The target is a bacterial hemerythrin-like domain-containing protein: MALAWNDDLAVGFGRIDEQHKELFERYNNLIQSCREGDGREAIGVMLEFMVEYVTVHFAEEDRFMVRYNYPERGEHLAAHRELFDHVNNVRRELQECGPTVAVITSINHTMLAWLIRHVKQTDIKLARFLVAQAA

The starting design is a minibinder of 82 residues: SAAERNAVAFRILETQGDISTTELALNMVQGQYREAVRSGRASRARIEALAAKIRQLKVELARLEAKHRRLQRELAELRRQS

Backbone model:
Amino acid sequence: MALAWNDDLAVGFGRIDEQHKELFERYNNLIQSCREGDGREAIGVMLEFMVEYVTVHFAEEDRFMVRYNYPERGEHLAAHRELFDHVNNVRRELQECGPTVAVITSINHTMLAWLIRHVKQTDIKLARFLVAQAA
Amino acid sequence: SAAERNAVAFRILETQGDISTTELALNMVQGQYREAVRSGRASRARIEALAAKIRQLKVELARLEAKHRRLQRELAELRRQS
């Protein structure tokens, strides 16, 4: 099943909302590739695409936090570091255990759940602050 | 309220992710099952374990799809009240 964007998911800052739409589209494309191919081979490609795009997304958020002197920048960056630590752990697990069904499904579930929570909890706070600065 | 709609929208997204993960797992185990049968070298116990896992994943998928439909109805009702 695809992650479906709708406007009730919006955090309220246009640039961040556009990046979230792109994150969902990239996730959907990677999952579709996994379903059409051997899931074992595709999971590594999915990890690298996710890391690349998440890195771009986090860098854009940090530019906004710096530009507007966001008071909770430290906490927000800690959330970013948490994801990268999970990604590094996932890479190690894949290297040590190989792409078993259990490893791949656990990796995908953990990363997706974390990403959704970050959008819901962390990016909403930043978006509300940025909107308040524009007023 | 907009806060209520937002909360349900994120529960829908989480459920869609759980469905996506379960579908991926099911696809992978079905592939393992087909290869085990085709190879002719897998034990009966292994083939039965893979078949049991497929049944388990299908049950979980049905549960998640029912949850997804319920949440979609809830969001639609909240939108009508707005």

The site combines the target's N-terminal stretch, from Met1 to Val11, with neighbouring helices. Here the target offers hydrophobic side chains such as Leu3, Leu9, Phe24, Val101, Ile104 and Ile116, and charged ones at Asp8, Arg35 and Lys120. The binder's first helix makes most of the contacts, while its second contributes His68 and Arg79. All structures and outcomes described here are computed, and none has been measured in an experiment.

Q: What happens with Met28Phe, in the binder's first helix?

A: Predicted binding stays about the same. The methionine rests against target Val101 and Ile104, and the larger phenylalanine keeps both while also reaching target Arg40, Pro99 and Thr100. Touching more of the target brings no clear benefit here, so the starting sequence remains the working design, the one to which the next substitution is added.

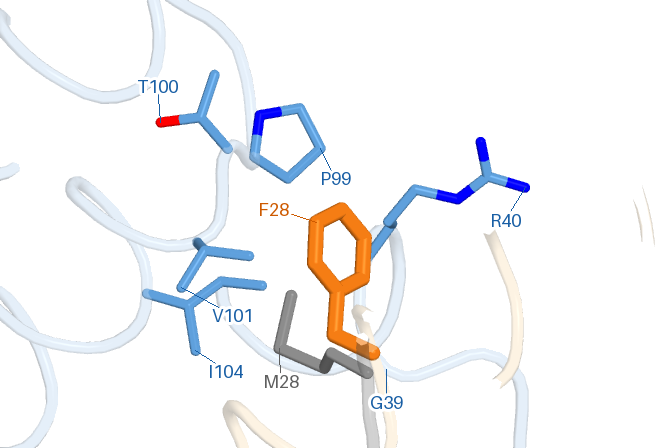
Met28Phe, with the old side chain in gray, the new one in orange and target residues, including Arg40, Val101 and Ile104, in blue. The close-ups each come from a single predicted structure, whose polar contacts are dashed; a bond that most other predictions lack is treated as absent in the text.

Q: How does the design fare with Asp18Ser, which removes a charge from the first helix?

A: There is little change in predicted binding. The aspartate hydrogen-bonds to target His109, whereas the serine only grazes target Leu112. That hydrogen bond appears to be dispensable, but with nothing gained, the working design keeps Asp18.

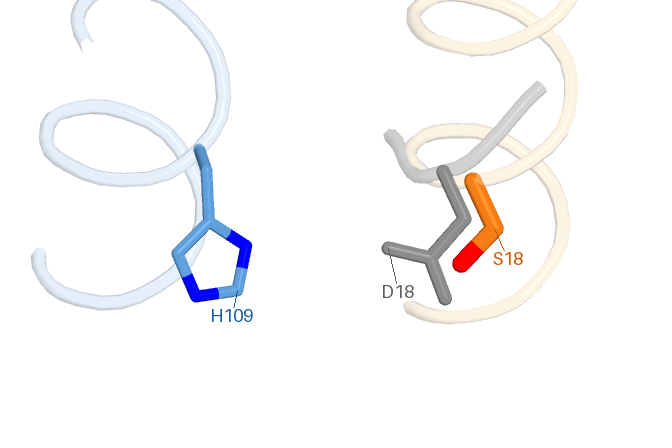
Asp18Ser beside target His109.

Q: What does Leu13Ser, a small polar side chain in place of a hydrophobic one, do?

A: It leaves predicted binding roughly level. The leucine sits among target Leu3, Leu9, Phe24 and Ile116, which the serine hardly reaches. Elsewhere, binder Asn6 gains a hydrogen bond to the backbone of target Ala10, binder Ser20 gains one to target Arg35, and binder Leu24 meets target Ile31. These gains may offset the lost packing. Leu13 stays.

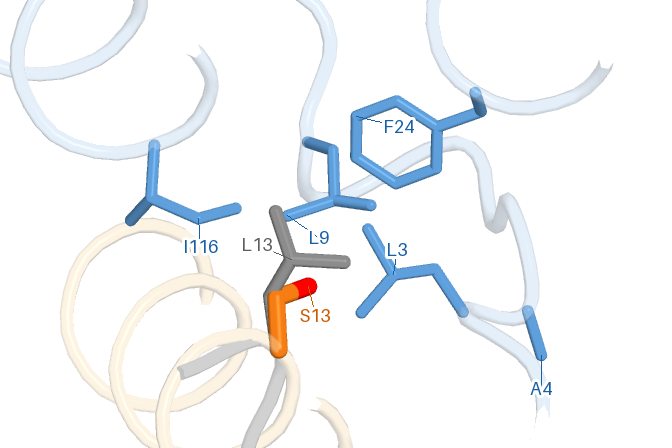
Leu13Ser among target Leu3, Leu9, Phe24 and Ile116.

Q: And Glu14Asp, which keeps the charge on a shorter side chain?

A: Predicted binding is essentially unchanged. The glutamate lies against target Ile116 and the aspartate only brushes it, suggesting that this contact contributes little. The substitution is not carried forward.

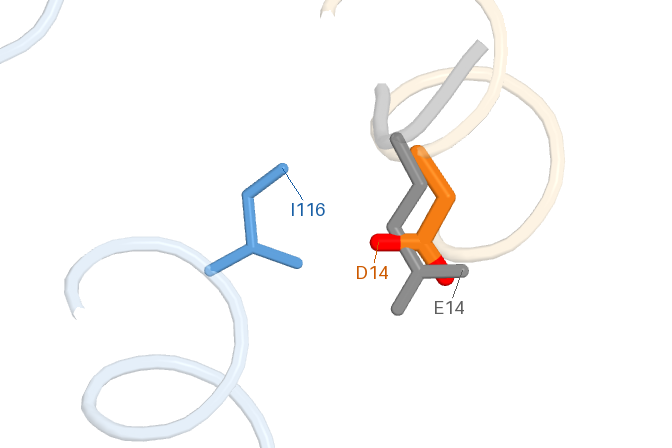
Glu14Asp next to target Ile116.

Q: What comes of trimming a carbon with Ile19Val?

A: The two designs are predicted to bind about equally well. Either side chain contacts target Met1. Binder Glu14 gains a salt bridge to target Lys120 while binder Thr21 loses its packing against target Thr105, with no clear net effect. The working design retains Ile19.

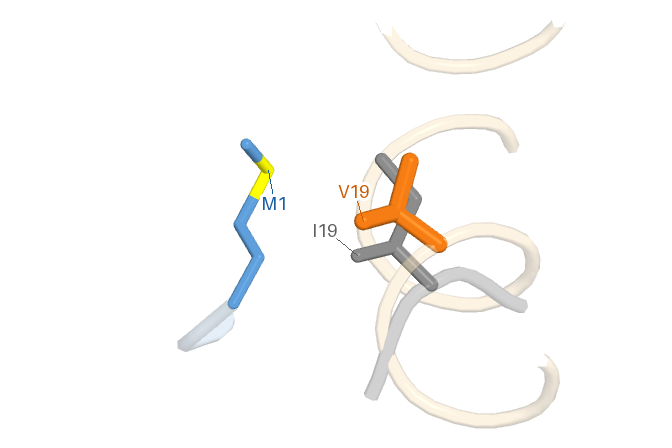
Ile19Val beside target Met1.

Q: How does Asn6Arg, near the start of the first helix, turn out?

A: Predicted binding is stronger. The asparagine hydrogen-bonds to the backbone of target Asp8. The arginine instead bonds to the backbone of target Lys120 and lies against target Ile124. Its length probably helps, carrying hydrogen-bond donors to more distant backbone oxygens while offering surface for packing. Arg6 enters the working design.

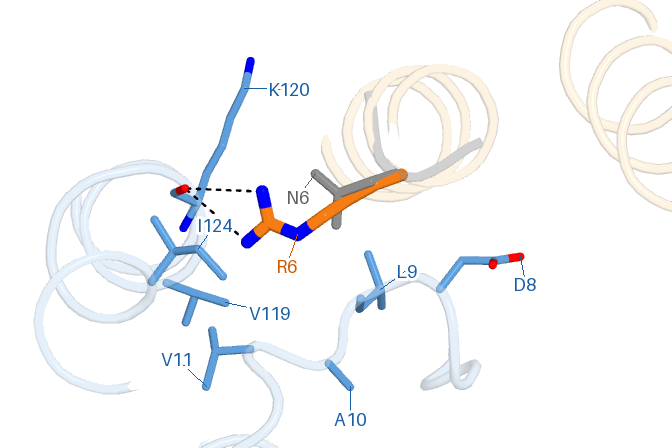
Asn6Arg with target Asp8, Val119, Lys120 and Ile124.

Q: What follows when Leu13Asn and Leu24Ala in the first helix are combined with Arg79Lys in the second?

A: Predicted binding is far weaker, and the design is set aside. In the working design, Leu13 occupies the hydrophobic patch around target Phe24, Leu24 contacts target Ile104, and Arg79 forms a hydrogen bond to target Asn6 and a salt bridge to target Asp8. The variant cannot be placed reliably on the target, so its contacts are unknown. Losing hydrophobic bulk while shortening the basic side chain may be too much at once, but no single substitution can be blamed.

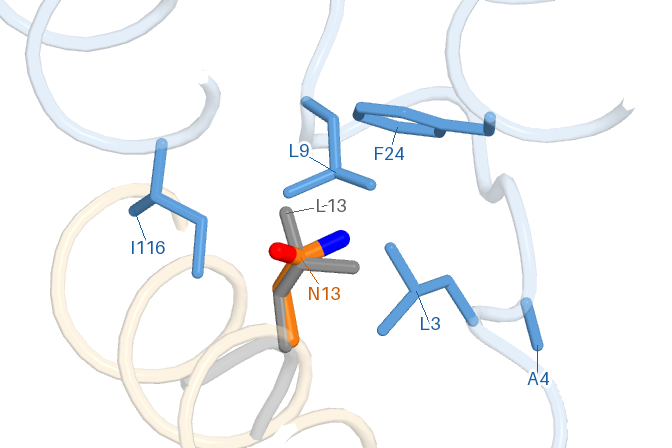
Leu13Asn, overlaid on the working design's pose, near target Leu3, Leu9, Phe24 and Ile116.

Q: What about Phe10Glu, Gln16Tyr and Arg79Ile together?

A: This design has much weaker predicted binding and is dropped. Before the change, binder Phe10 leans on target Leu9, Val119 and Lys120, and binder Gln16 contacts target Met1 and hydrogen-bonds to the backbone of target Ala4. No trustworthy arrangement emerges afterwards. Isoleucine cannot reproduce the polar bonds of binder Arg79, though the new charge at position 10 or the ring at 16 could also be responsible.

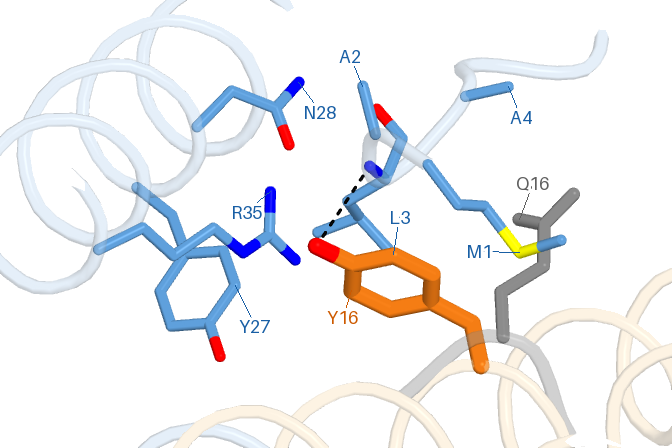
Gln16Tyr with target Met1, Leu3, Ala4 and Tyr27.

Q: What is the effect of Phe10Ile on its own?

A: It makes predicted binding stronger. Where the ring touches target Leu9, Val119 and Lys120, the isoleucine keeps only Lys120. However, binder Arg6 gains a hydrogen bond to the backbone of target Val119, and binder Glu14 trades packing against target Ile116 for a salt bridge to target Lys120. Farther along, the binder gains packing at target Asn108 and loses it at Thr105 and Val101. The smaller side chain may let its neighbours settle into better polar contacts. Ile10 joins Arg6 in the working design.

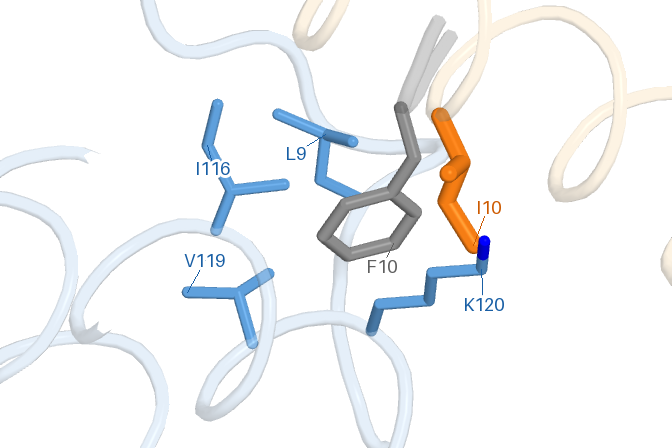
Phe10Ile near target Leu9, Ile116, Val119 and Lys120.

Q: How does a design carrying Arg6Lys, Ile10Thr and Gln16Met compare?

A: Binding is predicted to be far weaker. The working design's Arg6 hydrogen-bonds to the backbone of target Leu9, Ala10 and Val119, its Ile10 contacts target Lys120, and its Gln16 bonds to the backbone of target Ala4. Lysine is less able than arginine to bridge several acceptors, and methionine lacks glutamine's amide. Those are only possible causes, since the substitutions come together and the variant's position on the target is uncertain. None is kept.

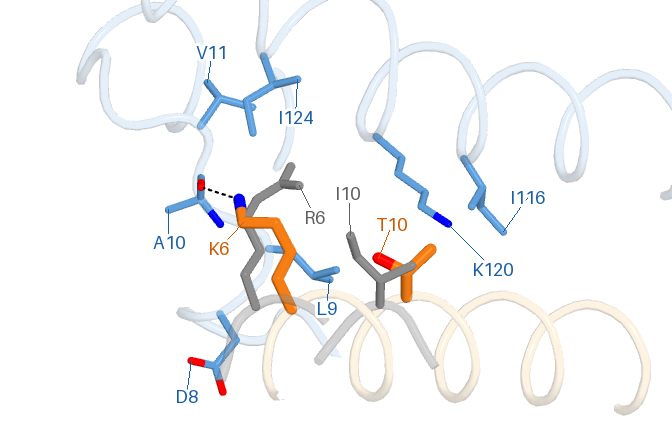
Arg6Lys and Ile10Thr with target Leu9, Ala10, Lys120 and Ile124.

Q: What does Ser20Ile do in the middle of the first helix?

A: Predicted binding becomes weaker. The serine hydrogen-bonds to target Tyr27 and, through its backbone, to target Arg35. The isoleucine replaces these bonds with packing against target Met1, Ala2, Leu3, Tyr27 and Ile31. Meanwhile binder Glu23 loses packing against target Met1, and binder Leu24 against target Cys34 and Ile104. In this setting the added contacts, including some elsewhere on the helix, seem not to repay the losses. The working design is unaltered.

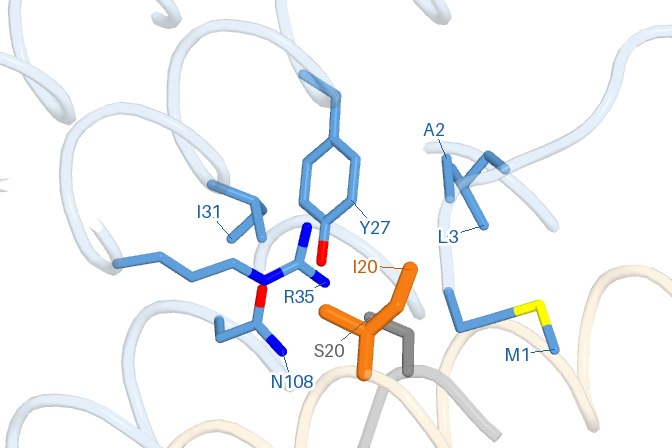
Ser20Ile among target Met1, Leu3, Tyr27, Ile31 and Arg35.

Q: Turning to the second helix, what happens with His68Gln?

A: Predicted binding holds about steady. The histidine rests on target Met1, which the glutamine only skims, and binder Gln16 also loses its packing there. These particular contacts with Met1 appear to matter little. His68 remains.

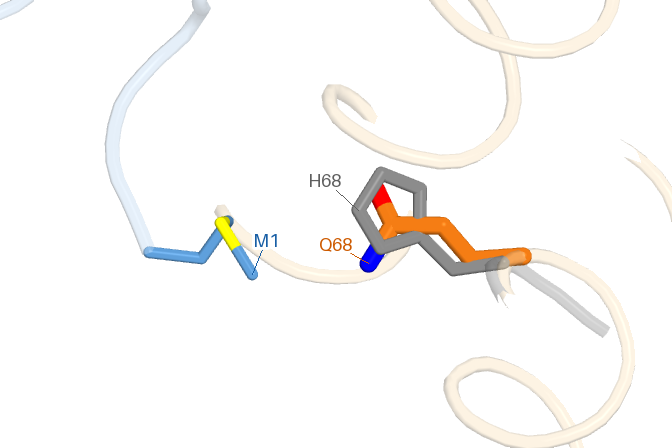
His68Gln next to target Met1.

Q: What results from combining Ile10Met, Leu13Asn and Leu75Tyr?

A: The result is much weaker predicted binding, so the design is discarded. Binder Met10 still contacts target Lys120, and binder Tyr75 hydrogen-bonds to target Asn6 and Asp8, which the leucine scarcely reaches. Binder Asn13 keeps target Phe24 and bonds to the backbone of target Ala4, but gives up target Leu3, Leu9 and Ile116. The bonds from binder Arg6 to target Val119 and from binder Ser20 to target Tyr27 also disappear. Burying an amide in a hydrophobic patch may be costly, yet serine is tolerated at 13, and Asn13 is never tested alone.

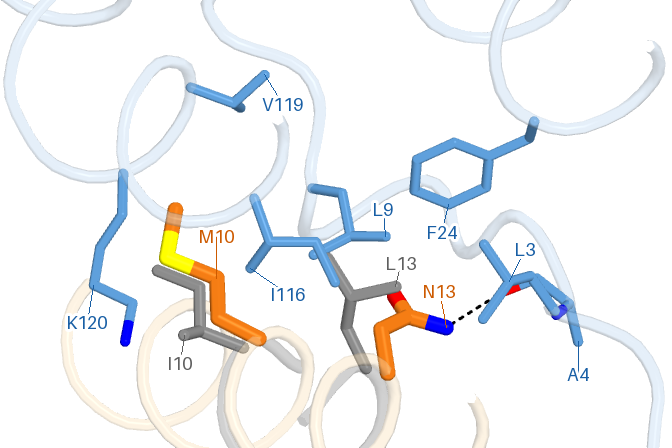
Leu13Asn and Ile10Met with target Leu3, Ala4, Leu9, Phe24 and Lys120.

Q: What results from combining Ser20Ile, Asn27Asp and Met28Phe?

A: Together they give stronger predicted binding, and all three pass into the working design. Binder Asn27 simply lies against target Arg35, whereas Asp27 forms a salt bridge with it, and binder Glu23 gains packing on the same arginine. Binder Ile20 exchanges the serine's hydrogen bonds for contact with target Met1, Ala2 and Leu3, this time without Tyr27 and Ile31. Binder Phe28 covers target Val101 and Ile104, as the methionine does.

Alone, Ser20Ile weakens predicted binding, and Met28Phe makes little difference to the starting design. The new salt bridge is therefore a tempting explanation, but no design isolates Asn27Asp, and the gain may depend on the combination.

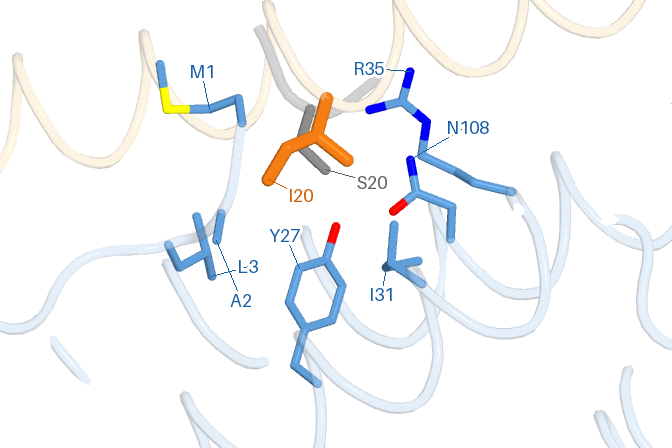
Ser20Ile with target Met1, Ala2, Leu3, Tyr27 and Arg35.

Q: How do Ala9Thr, Glu14Val and Gly17Leu, all in the first helix, affect the design?

A: They leave predicted binding far weaker and are not adopted. Binder Leu17 reaches target Leu3, Tyr27, Leu112 and Ala113, where glycine makes almost no contact. Binder Val14 cannot keep the salt bridge to target Lys120, and binder Thr9 contacts target Asn6 and Leu9 instead of Asp8 and Leu9. Binder Arg6 also loses its backbone bond to target Val119 and gains one to target Asp8. Extra bulk at closely facing positions may shift the helix, although the separate effects cannot be untangled.

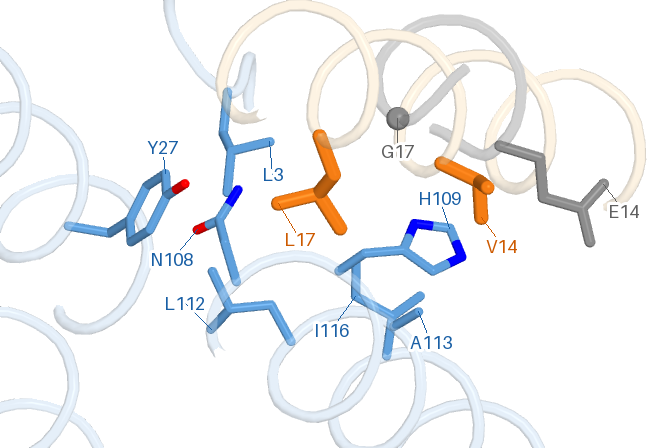
Gly17Leu and Glu14Val near target Leu3, Tyr27, His109, Leu112 and Ala113.

Q: What does Ile19Val do now that its neighbour in the binder is Ile20?

A: Predicted binding is much the same. Valine contacts target Met1 just as isoleucine does, so the extra carbon seems unimportant in either setting. Ile19 stays.

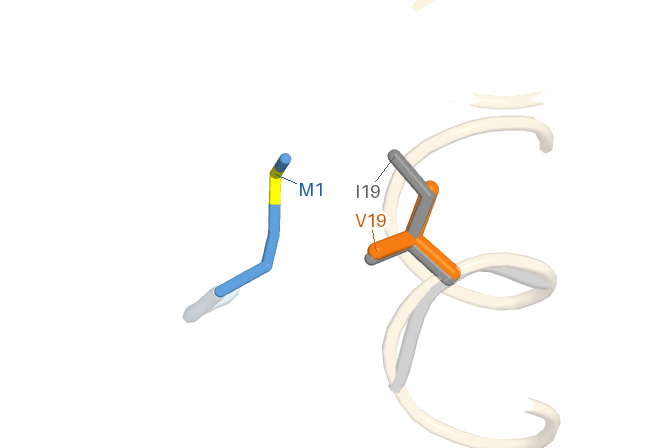
Ile19Val alongside target Met1.

The best design overall carries Asn6Arg, Phe10Ile, Ser20Ile, Asn27Asp and Met28Phe. Its predicted binding is far stronger than that of the starting design, and its interface is modelled with confidence.

Its sequence is: SAAERRAVAIRILETQGDIITTELALDFVQGQYREAVRSGRASRARIEALAAKIRQLKVELARLEAKHRRLQRELAELRRQS

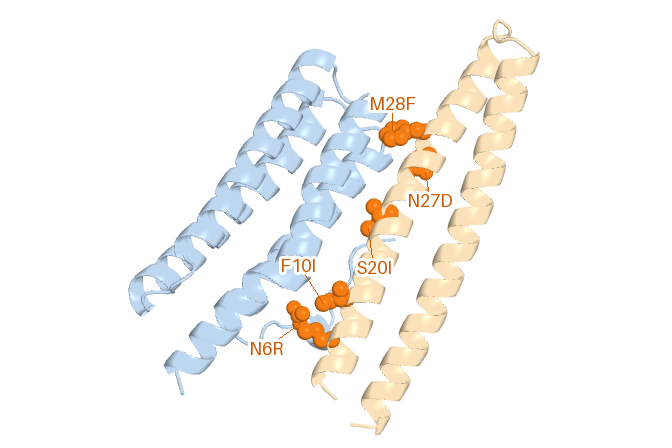
The whole final complex, with the target in pale blue, the binder in pale orange and the side chains that differ from the start as orange spheres.

Against this target, the predictions most clearly favor arginine at binder position 6, reaching the backbone of target Leu9, Ala10 and Val119, and isoleucine over phenylalanine at 10, beside target Lys120. They favor binder Ile20, Asp27 and Phe28 as a set, placing hydrophobic side chains at the target's N-terminus and its Val101 and Ile104 patch, and an acid alongside binder Glu23 at target Arg35. The best design also retains Arg5 and Arg79 at target Asp8, Leu13 at target Phe24, Glu14 at target Lys120 and Gln16 at the backbone of target Ala4, though none is shown to be individually essential.

Binder positions 18, 19 and 68 tolerate the modest changes tried. The predictions argue against introducing Ile20 alone, against combinations that enlarge the small residues at 9 and 17 while removing the acid at 14, and against replacing several established contacts among positions 6, 10, 13, 16 and 79 at once.